# Fitting a minibinder to an integron gene cassette protein

The site on this integron gene cassette protein posed a problem of mixed chemistry. Aliphatic and aromatic side chains lay among acidic and basic ones, so a binder had to cover nonpolar surface while accommodating charged groups that are costly to strip of water.

Target sequence: MTKNTELREKWTLIVNQLSKQFADGDELNVDGIIYLVGVQELGQGHRKFKKDEKVNLMHIAICKLLEPYGYYEFDFFDNDGWPHYKILNELPSLKPGEQSVLIKEAIINYFESISFFD

Starting binder, 69 residues: DEFDPESPYGKIIYKSLKELDKDWRKVLLAIRVGSIIYKKTGYYSVDLFLEIFDIIKNGGDYEEFIRRQ

Predicted structure:
Amino acid sequence: MTKNTELREKWTLIVNQLSKQFADGDELNVDGIIYLVGVQELGQGHRKFKKDEKVNLMHIAICKLLEPYGYYEFDFFDNDGWPHYKILNELPSLKPGEQSVLIKEAIINYFESISFFD
Amino acid sequence: DEFDPESPYGKIIYKSLKELDKDWRKVLLAIRVGSIIYKKTGYYSVDLFLEIFDIIKNGGDYEEFIRRQ
């Protein structure tokens, strides 16, 4: 039994829990979970986001998710409340499967770090 | 900062996902291109990220964009 099996089991649990709570019975995909992380990190709750703001929610989410990996470091909140990150290290070019493992692992670590399932 | 289970985020997220191009890999690529430009120029911003993302989303030549920086 491998780390990949453990990753898959944890991922299934997170998707099931988040989908039940936030997707009204639909299965959330990686895009949906990253977007949710962005909304959480912005901390403005329910509001109507413009198209560019939705893309920036994904952007800040990925920066936050990859911060423990040494790629980014939180810098400041701007006047509109958006977090900004410093680039610490360049992301490597990853194959699609490697990207999936990285992002899913980062998402799992994020939700564990905030004790979402306690 | 806990997720609120009574929040209507589920419906908001579903609606918002329909408006996104379902593009986390394109967002990740745009971030990586931004870091390359940052290494080259010392400059990075949300506006630069959004410009790179638009190039990638539309199938544009982001490698040429890097060269022009």
């Amino acid at each position: 039994m491998t780390k990949n099996t453990e990753l898959r089991e944890k991922w299934t649990l997170i998707v099931n829990q988040l989908s039940k709570q936030f997707a009204d019975g639909d299965e959330l995909n990686v895009d949906g979970i990253i977007y949710l992380v962005g909304v959480q990190e912005l901390g403005q709750g329910h509001r109507k986001f413009k198209k560019d703001e939705k893309v920036n929610l994904m952007h800040i989410a990925i920066c936050k998710l990859l911060e423990p990996y040494g790629y980014y470091e939180f810098d400041f909140f701007d006047n509109d409340g958006w977090p900004h990150y410093k680039i610490l290290n360049e992301l490597p070019s990853l194959k699609p499967g490697e990207q999936s493992v990285l992002i899913k692992e980062a998402i799992i670590n994020y939700f564990e770090s905030i004790s979402f399932f306690d | 900062d806990e997720f609120d289970p009574e929040s209507p985020y589920g419906k908001i997220i579903y609606k918002s996902l329909k408006e996104l191009d379902k593009d986390w890999r394109k967002v990740l690529l745009a971030i990586r291109v931004g870091s390359i430009i940052y290494k080259k120029t010392g400059y990075y911003s949300v506006d630069l990220f959004l410009e790179i993302f638009d190039i990638i989303k539309n199938g544009g030549d982001y490698e040429e964009f890097i060269r022009r920086q």

Every statement about binding here comes from a prediction, with structures and outcomes alike computed rather than measured. Each step made one mutation in the template, meaning the best binder up to that point.

## The N-terminal loop and helix 3

Step 1, P to L at position 5, was predicted to make no real difference to binding. The loop proline had only grazed target Q21, whereas leucine rested against target F22. That nonpolar contact brought no evident benefit, and the template kept proline.

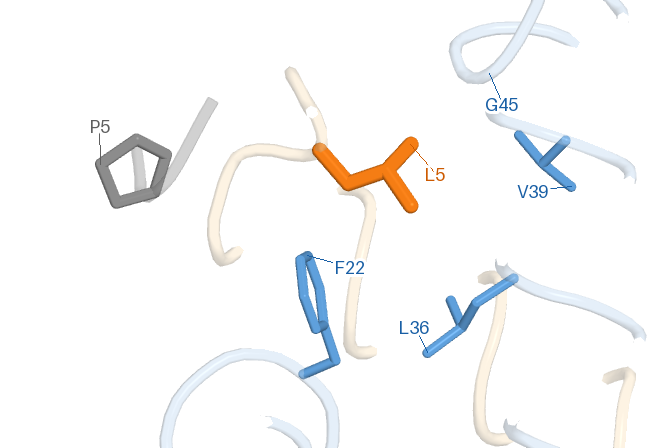
P to L at position 5, with the old side chain gray, the new one orange, and target F22, L36, V39 and G45 blue. The close-ups each come from a single predicted structure, whose polar contacts are dashed; the description keeps to bonds found in a majority of the models.

In step 2, there was reason to expect that F to Q at position 3 made binding neither stronger nor weaker. Phenylalanine had lain against target F22, L36, Q40, F111 and F116, while glutamine found no lasting partner. The contacts did not explain this tolerance, and phenylalanine stayed.

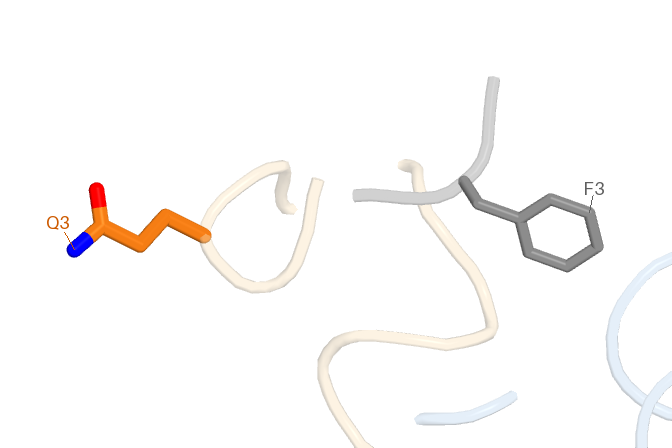
F to Q at position 3, with no target residue near enough to be drawn.

Introducing K to E at position 57 in step 3 improved predicted binding. The lysine, in helix 3, had held a positive charge near target K51. Glutamate made no persistent contact, so relief of repulsion was the likely cause, although binder F3 and D4 also gained backbone hydrogen bonds to target Q21. This variant became the template.

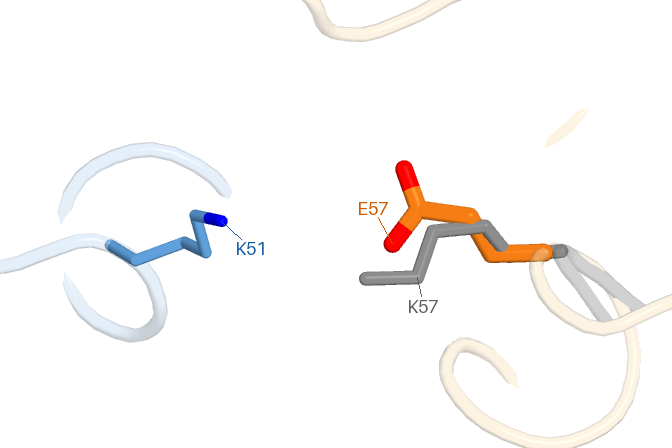
K to E at position 57, beside target K51.

## Helix 2 and the surrounding contacts

In modelled binding, the step 4 variant, L to F at position 28, was essentially unchanged. Leucine in helix 2 already met target I62 and Q99, and the ring also reached L91. Binder R25, however, lost its hydrogen bond to the backbone of target P96. Leucine was retained.

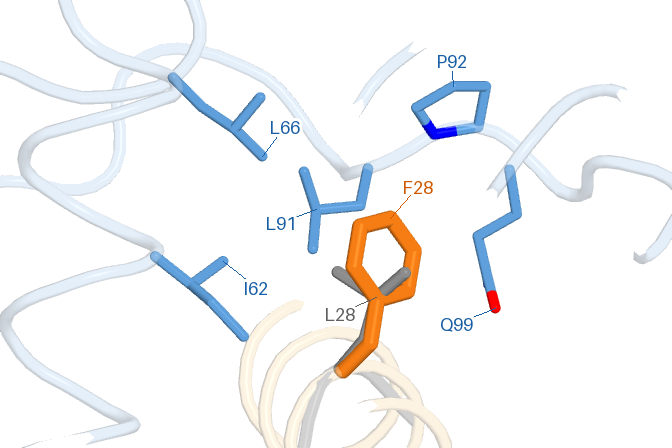
L to F at position 28, among target I62, L66, L91, P92 and Q99.

Step 5, Y to Q at position 9, amounted to a neutral change in the prediction. Both loop residues lay against target H46, suggesting that this contact did not require an aromatic ring. The template kept tyrosine.

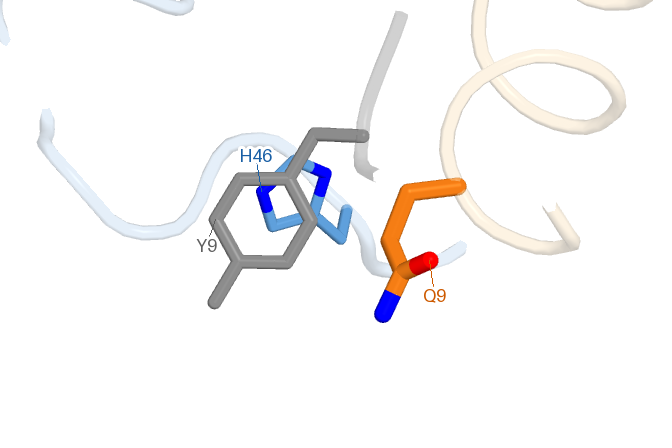
Y to Q at position 9, beside target H46.

At step 6, V to L at position 46 was expected to leave binding about where it was. Either side chain touched target N56 from helix 3, and the extra carbon found no new partner. Valine remained.

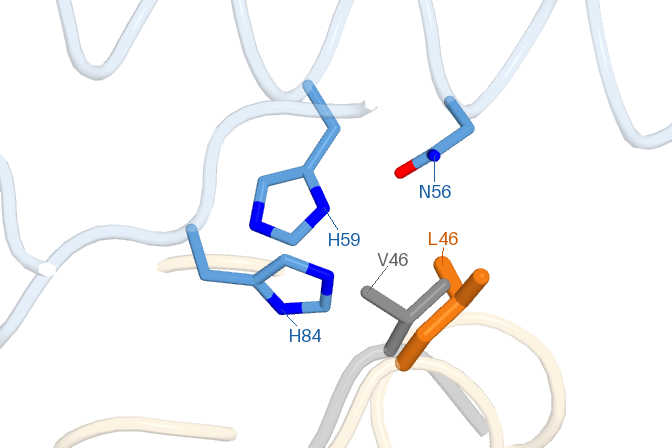
V to L at position 46, near target N56, H59 and H84.

Introducing F to W at position 3 in step 7 produced no appreciable shift in computed binding. Tryptophan preserved much of the packing and hydrogen-bonded to target Q40, but gave up target L18, F111 and I114. Like glutamine earlier, it was tolerated without displacing phenylalanine from the template.

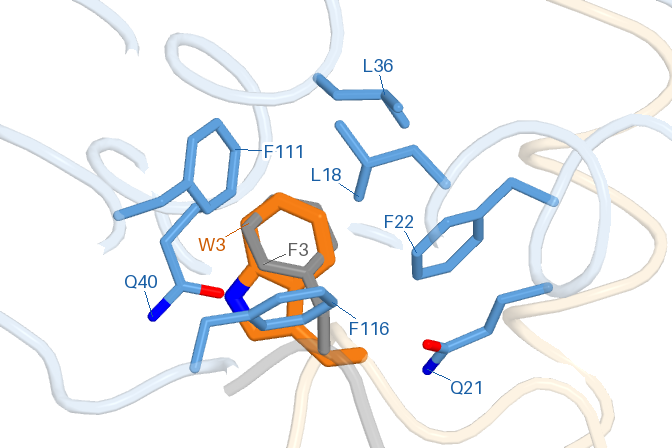
F to W at position 3, among target L18, Q21, F22, L36, Q40, F111 and F116.

For predicted binding, the step 8 variant, W to R at position 24, was severely impaired. Tryptophan in helix 2 had nestled among target V30, D31, I34, Q99, S100 and I103. Arginine formed a salt bridge with D31 and a hydrogen bond to Q99, but of that packing kept only I34. The polar bonds apparently could not repay the cost of putting a charge in a partly nonpolar pocket, and the mutation was rejected.

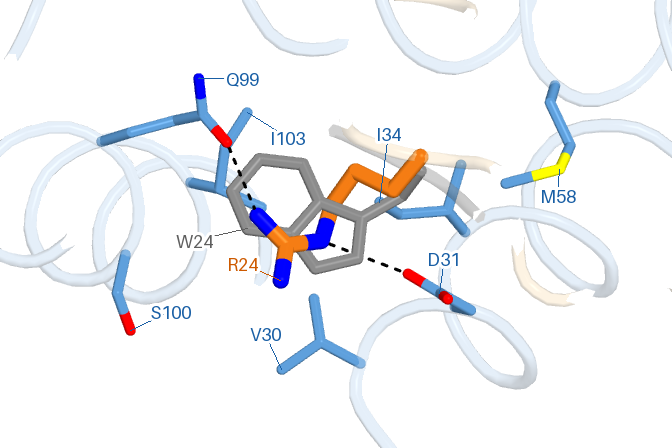
W to R at position 24, among target V30, D31, I34, Q99 and I103.

Step 9, D to M at position 1, came out neutral for predicted binding. Aspartate had only brushed target Q40, while methionine lay against V39 and Q40 and made a backbone hydrogen bond to the latter. Contacts at a mobile chain end may be worth little, and aspartate stayed.

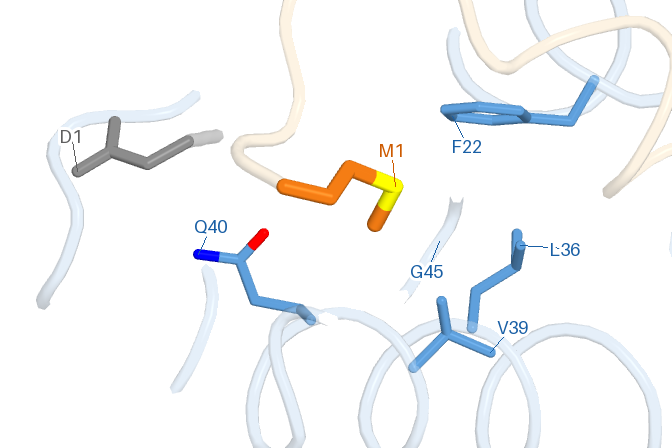
D to M at position 1, near target F22, L36, V39, Q40 and G45.

In step 10, Y to R at position 9 was expected neither to strengthen nor to weaken binding. Arginine maintained the contact with target H46 and added G45. As with glutamine, the position seemed indifferent to the new chemistry, and the template was unaltered.

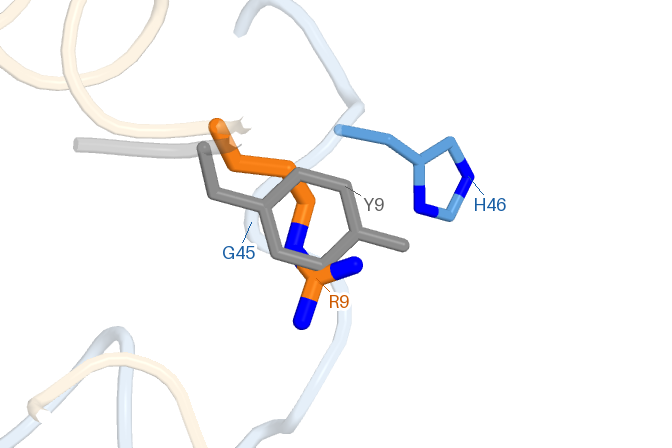
Y to R at position 9, beside target G45 and H46.

Introducing V to Y at position 27 in step 11 brought a decline in modelled binding. Valine in helix 2 had fitted against target M58 and I62. Tyrosine traded I62 for V55, and binder I13 and L17 both lost target F22. The ring was probably too bulky for the space and disturbed the seating of helix 1, so valine remained.

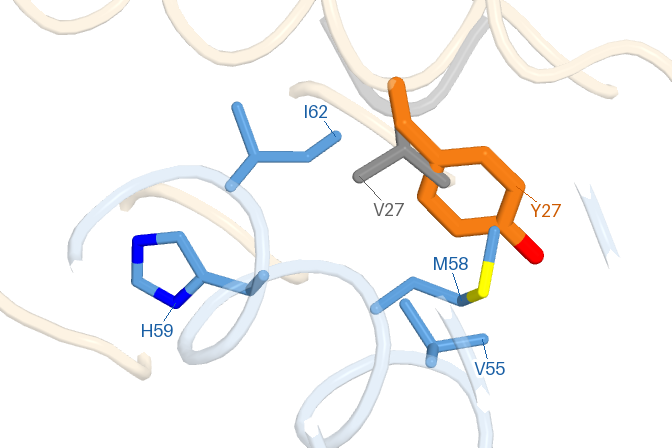
V to Y at position 27, among target V55, M58, H59 and I62.

## Aromatic side chains and the rim

In computed binding, the step 12 variant, F to V at position 53, was level with the template and was not adopted. Valine reached target V55 from helix 3 just as phenylalanine had, so a smaller nonpolar group appeared sufficient.

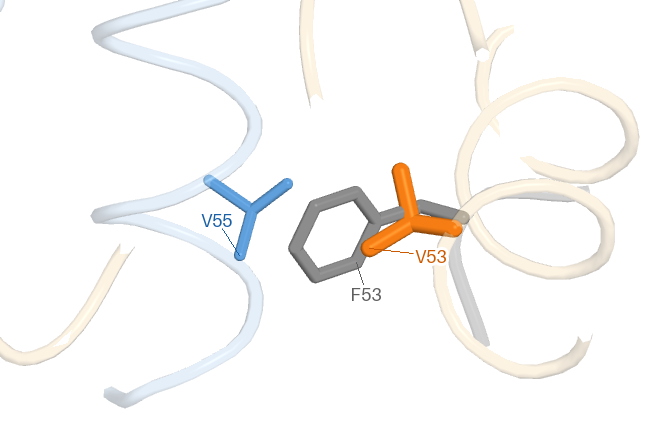
F to V at position 53, beside target V55.

Step 13, P to D at position 8, was uneventful for predicted binding. Neither loop residue engaged the target consistently, which probably left the new charge in water. Proline was kept.

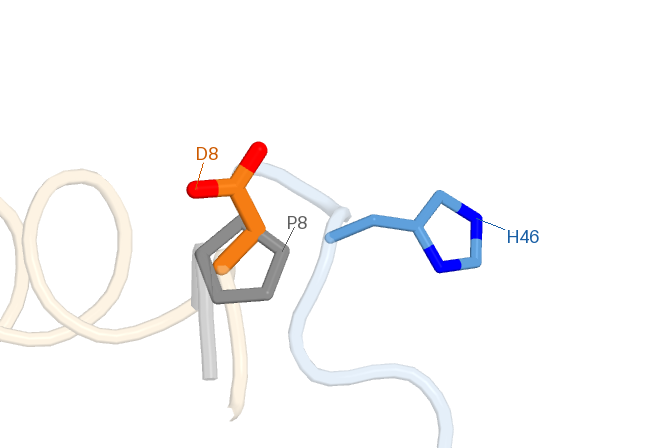
P to D at position 8, near target H46.

At step 14, there was reason to expect that W to Y at position 24 left binding much the same. Tyrosine lost target Q99 and S100 but still covered V30, I34 and I103, and the backbone hydrogen bond to D31 survived. Set beside arginine, this suggested that filling the nonpolar part of the pocket mattered most. The template retained tryptophan.

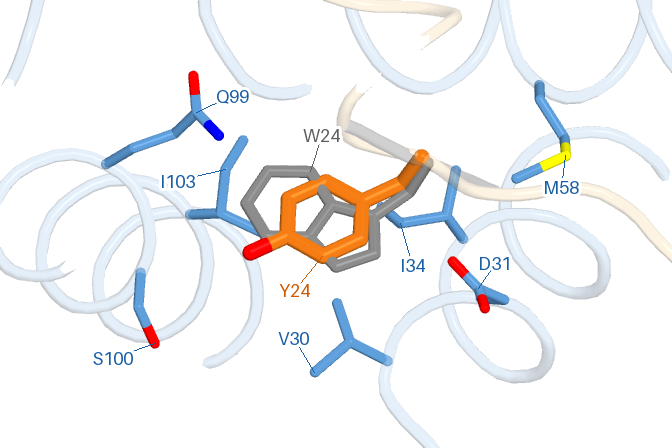
W to Y at position 24, among target V30, D31, I34, Q99 and I103.

Introducing F to R at position 53 in step 15 weakened predicted binding. Arginine still touched target V55, although binder F3 lost target L18 and binder L17 lost target F22. Since valine had been tolerated, loss of the ring was an unlikely cause. A positive charge against nonpolar surface was more plausible, and the mutation was dropped.

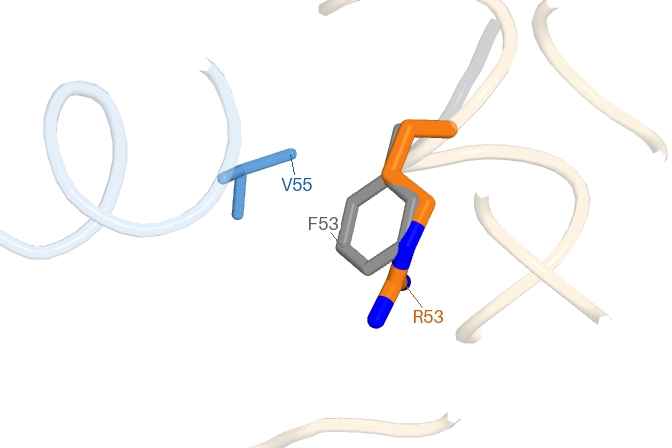
F to R at position 53, beside target V55.

## Helix 1 and the loop that follows it

For modelled binding, the step 16 variant, I to V at position 12, was effectively unchanged. Isoleucine in helix 1 had leaned on target H46, whereas the shorter valine only skimmed G45, H46 and R47. That contact seemed to contribute little, and isoleucine stayed.

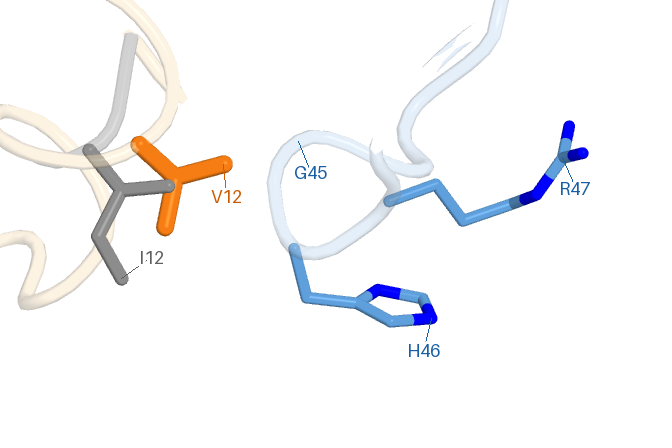
I to V at position 12, near target G45, H46 and R47.

Step 17, I to K at position 13, was a loss for predicted binding. Isoleucine had pressed against target F22, which lysine scarcely reached. The N-terminal loop also rearranged its contacts, with binder F3 leaving target L18, Q21 and F22. A charge on this face of helix 1 probably unsettled the hydrophobic cluster, and the mutation was discarded.

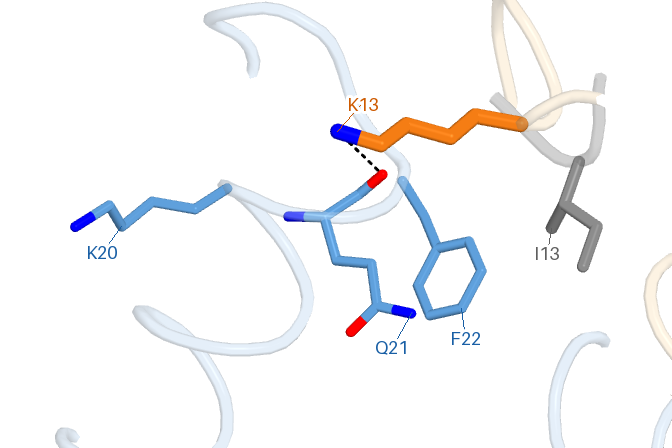
I to K at position 13, near target K20, Q21 and F22.

In step 18, K to I at position 22 was expected to make binding stronger. The loop lysine had contacted target K51, V55 and M58 while holding a like charge near K51. Isoleucine kept that packing and added target K54, and binder E57 now formed a salt bridge with target K51. Reduced repulsion and a better nonpolar fit probably both helped. This variant became the template.

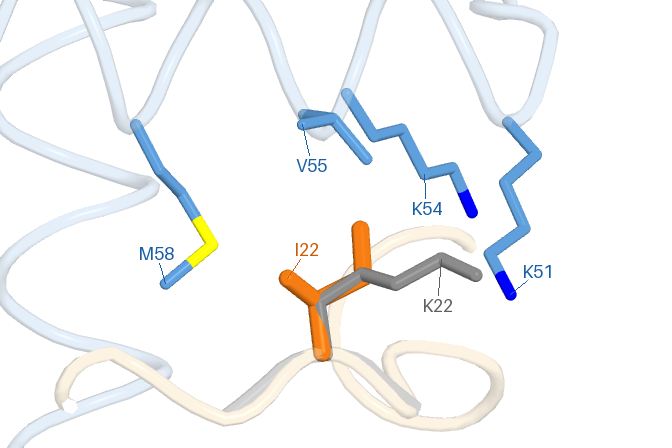
K to I at position 22, among target K51, K54, V55 and M58.

## The whole interface

The best design carried K to E at position 57 and K to I at position 22. It was predicted to bind far better than the start, and its interface was modelled with confidence.

Final binder: DEFDPESPYGKIIYKSLKELDIDWRKVLLAIRVGSIIYKKTGYYSVDLFLEIFDIIENGGDYEEFIRRQ

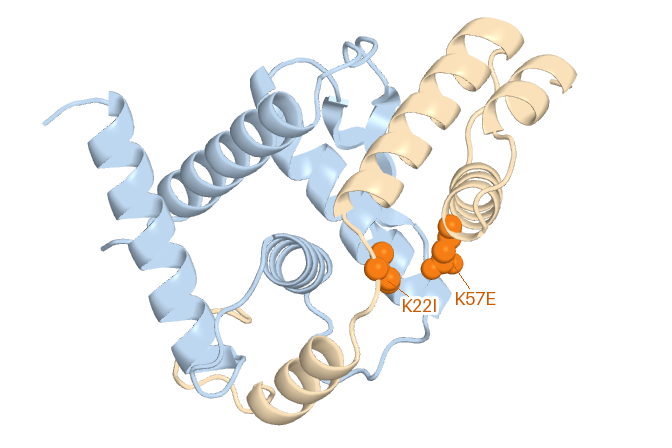
The final complex, with the target pale blue, the binder pale orange, and the mutated side chains I22 and E57 as orange spheres.

The predictions favored a nonpolar core suited to the available space. That meant an aromatic residue at binder position 24, either W or Y, against target V30, I34 and I103, a compact aliphatic residue at 27 against target M58 and I62, and hydrophobic residues at 13 and 53 against target F22 and V55, respectively. Near target K51, they favored an uncharged aliphatic side chain at 22 and an acidic one at 57.

Binder positions 1, 3, 5, 8, 9, 12, 28 and 46 tolerated the substitutions tried, and added contacts there earned no predicted advantage. The features to avoid were a bulky ring at 27, positive charge on the nonpolar contacts at 13, 24 and 53, and lysines facing target K51.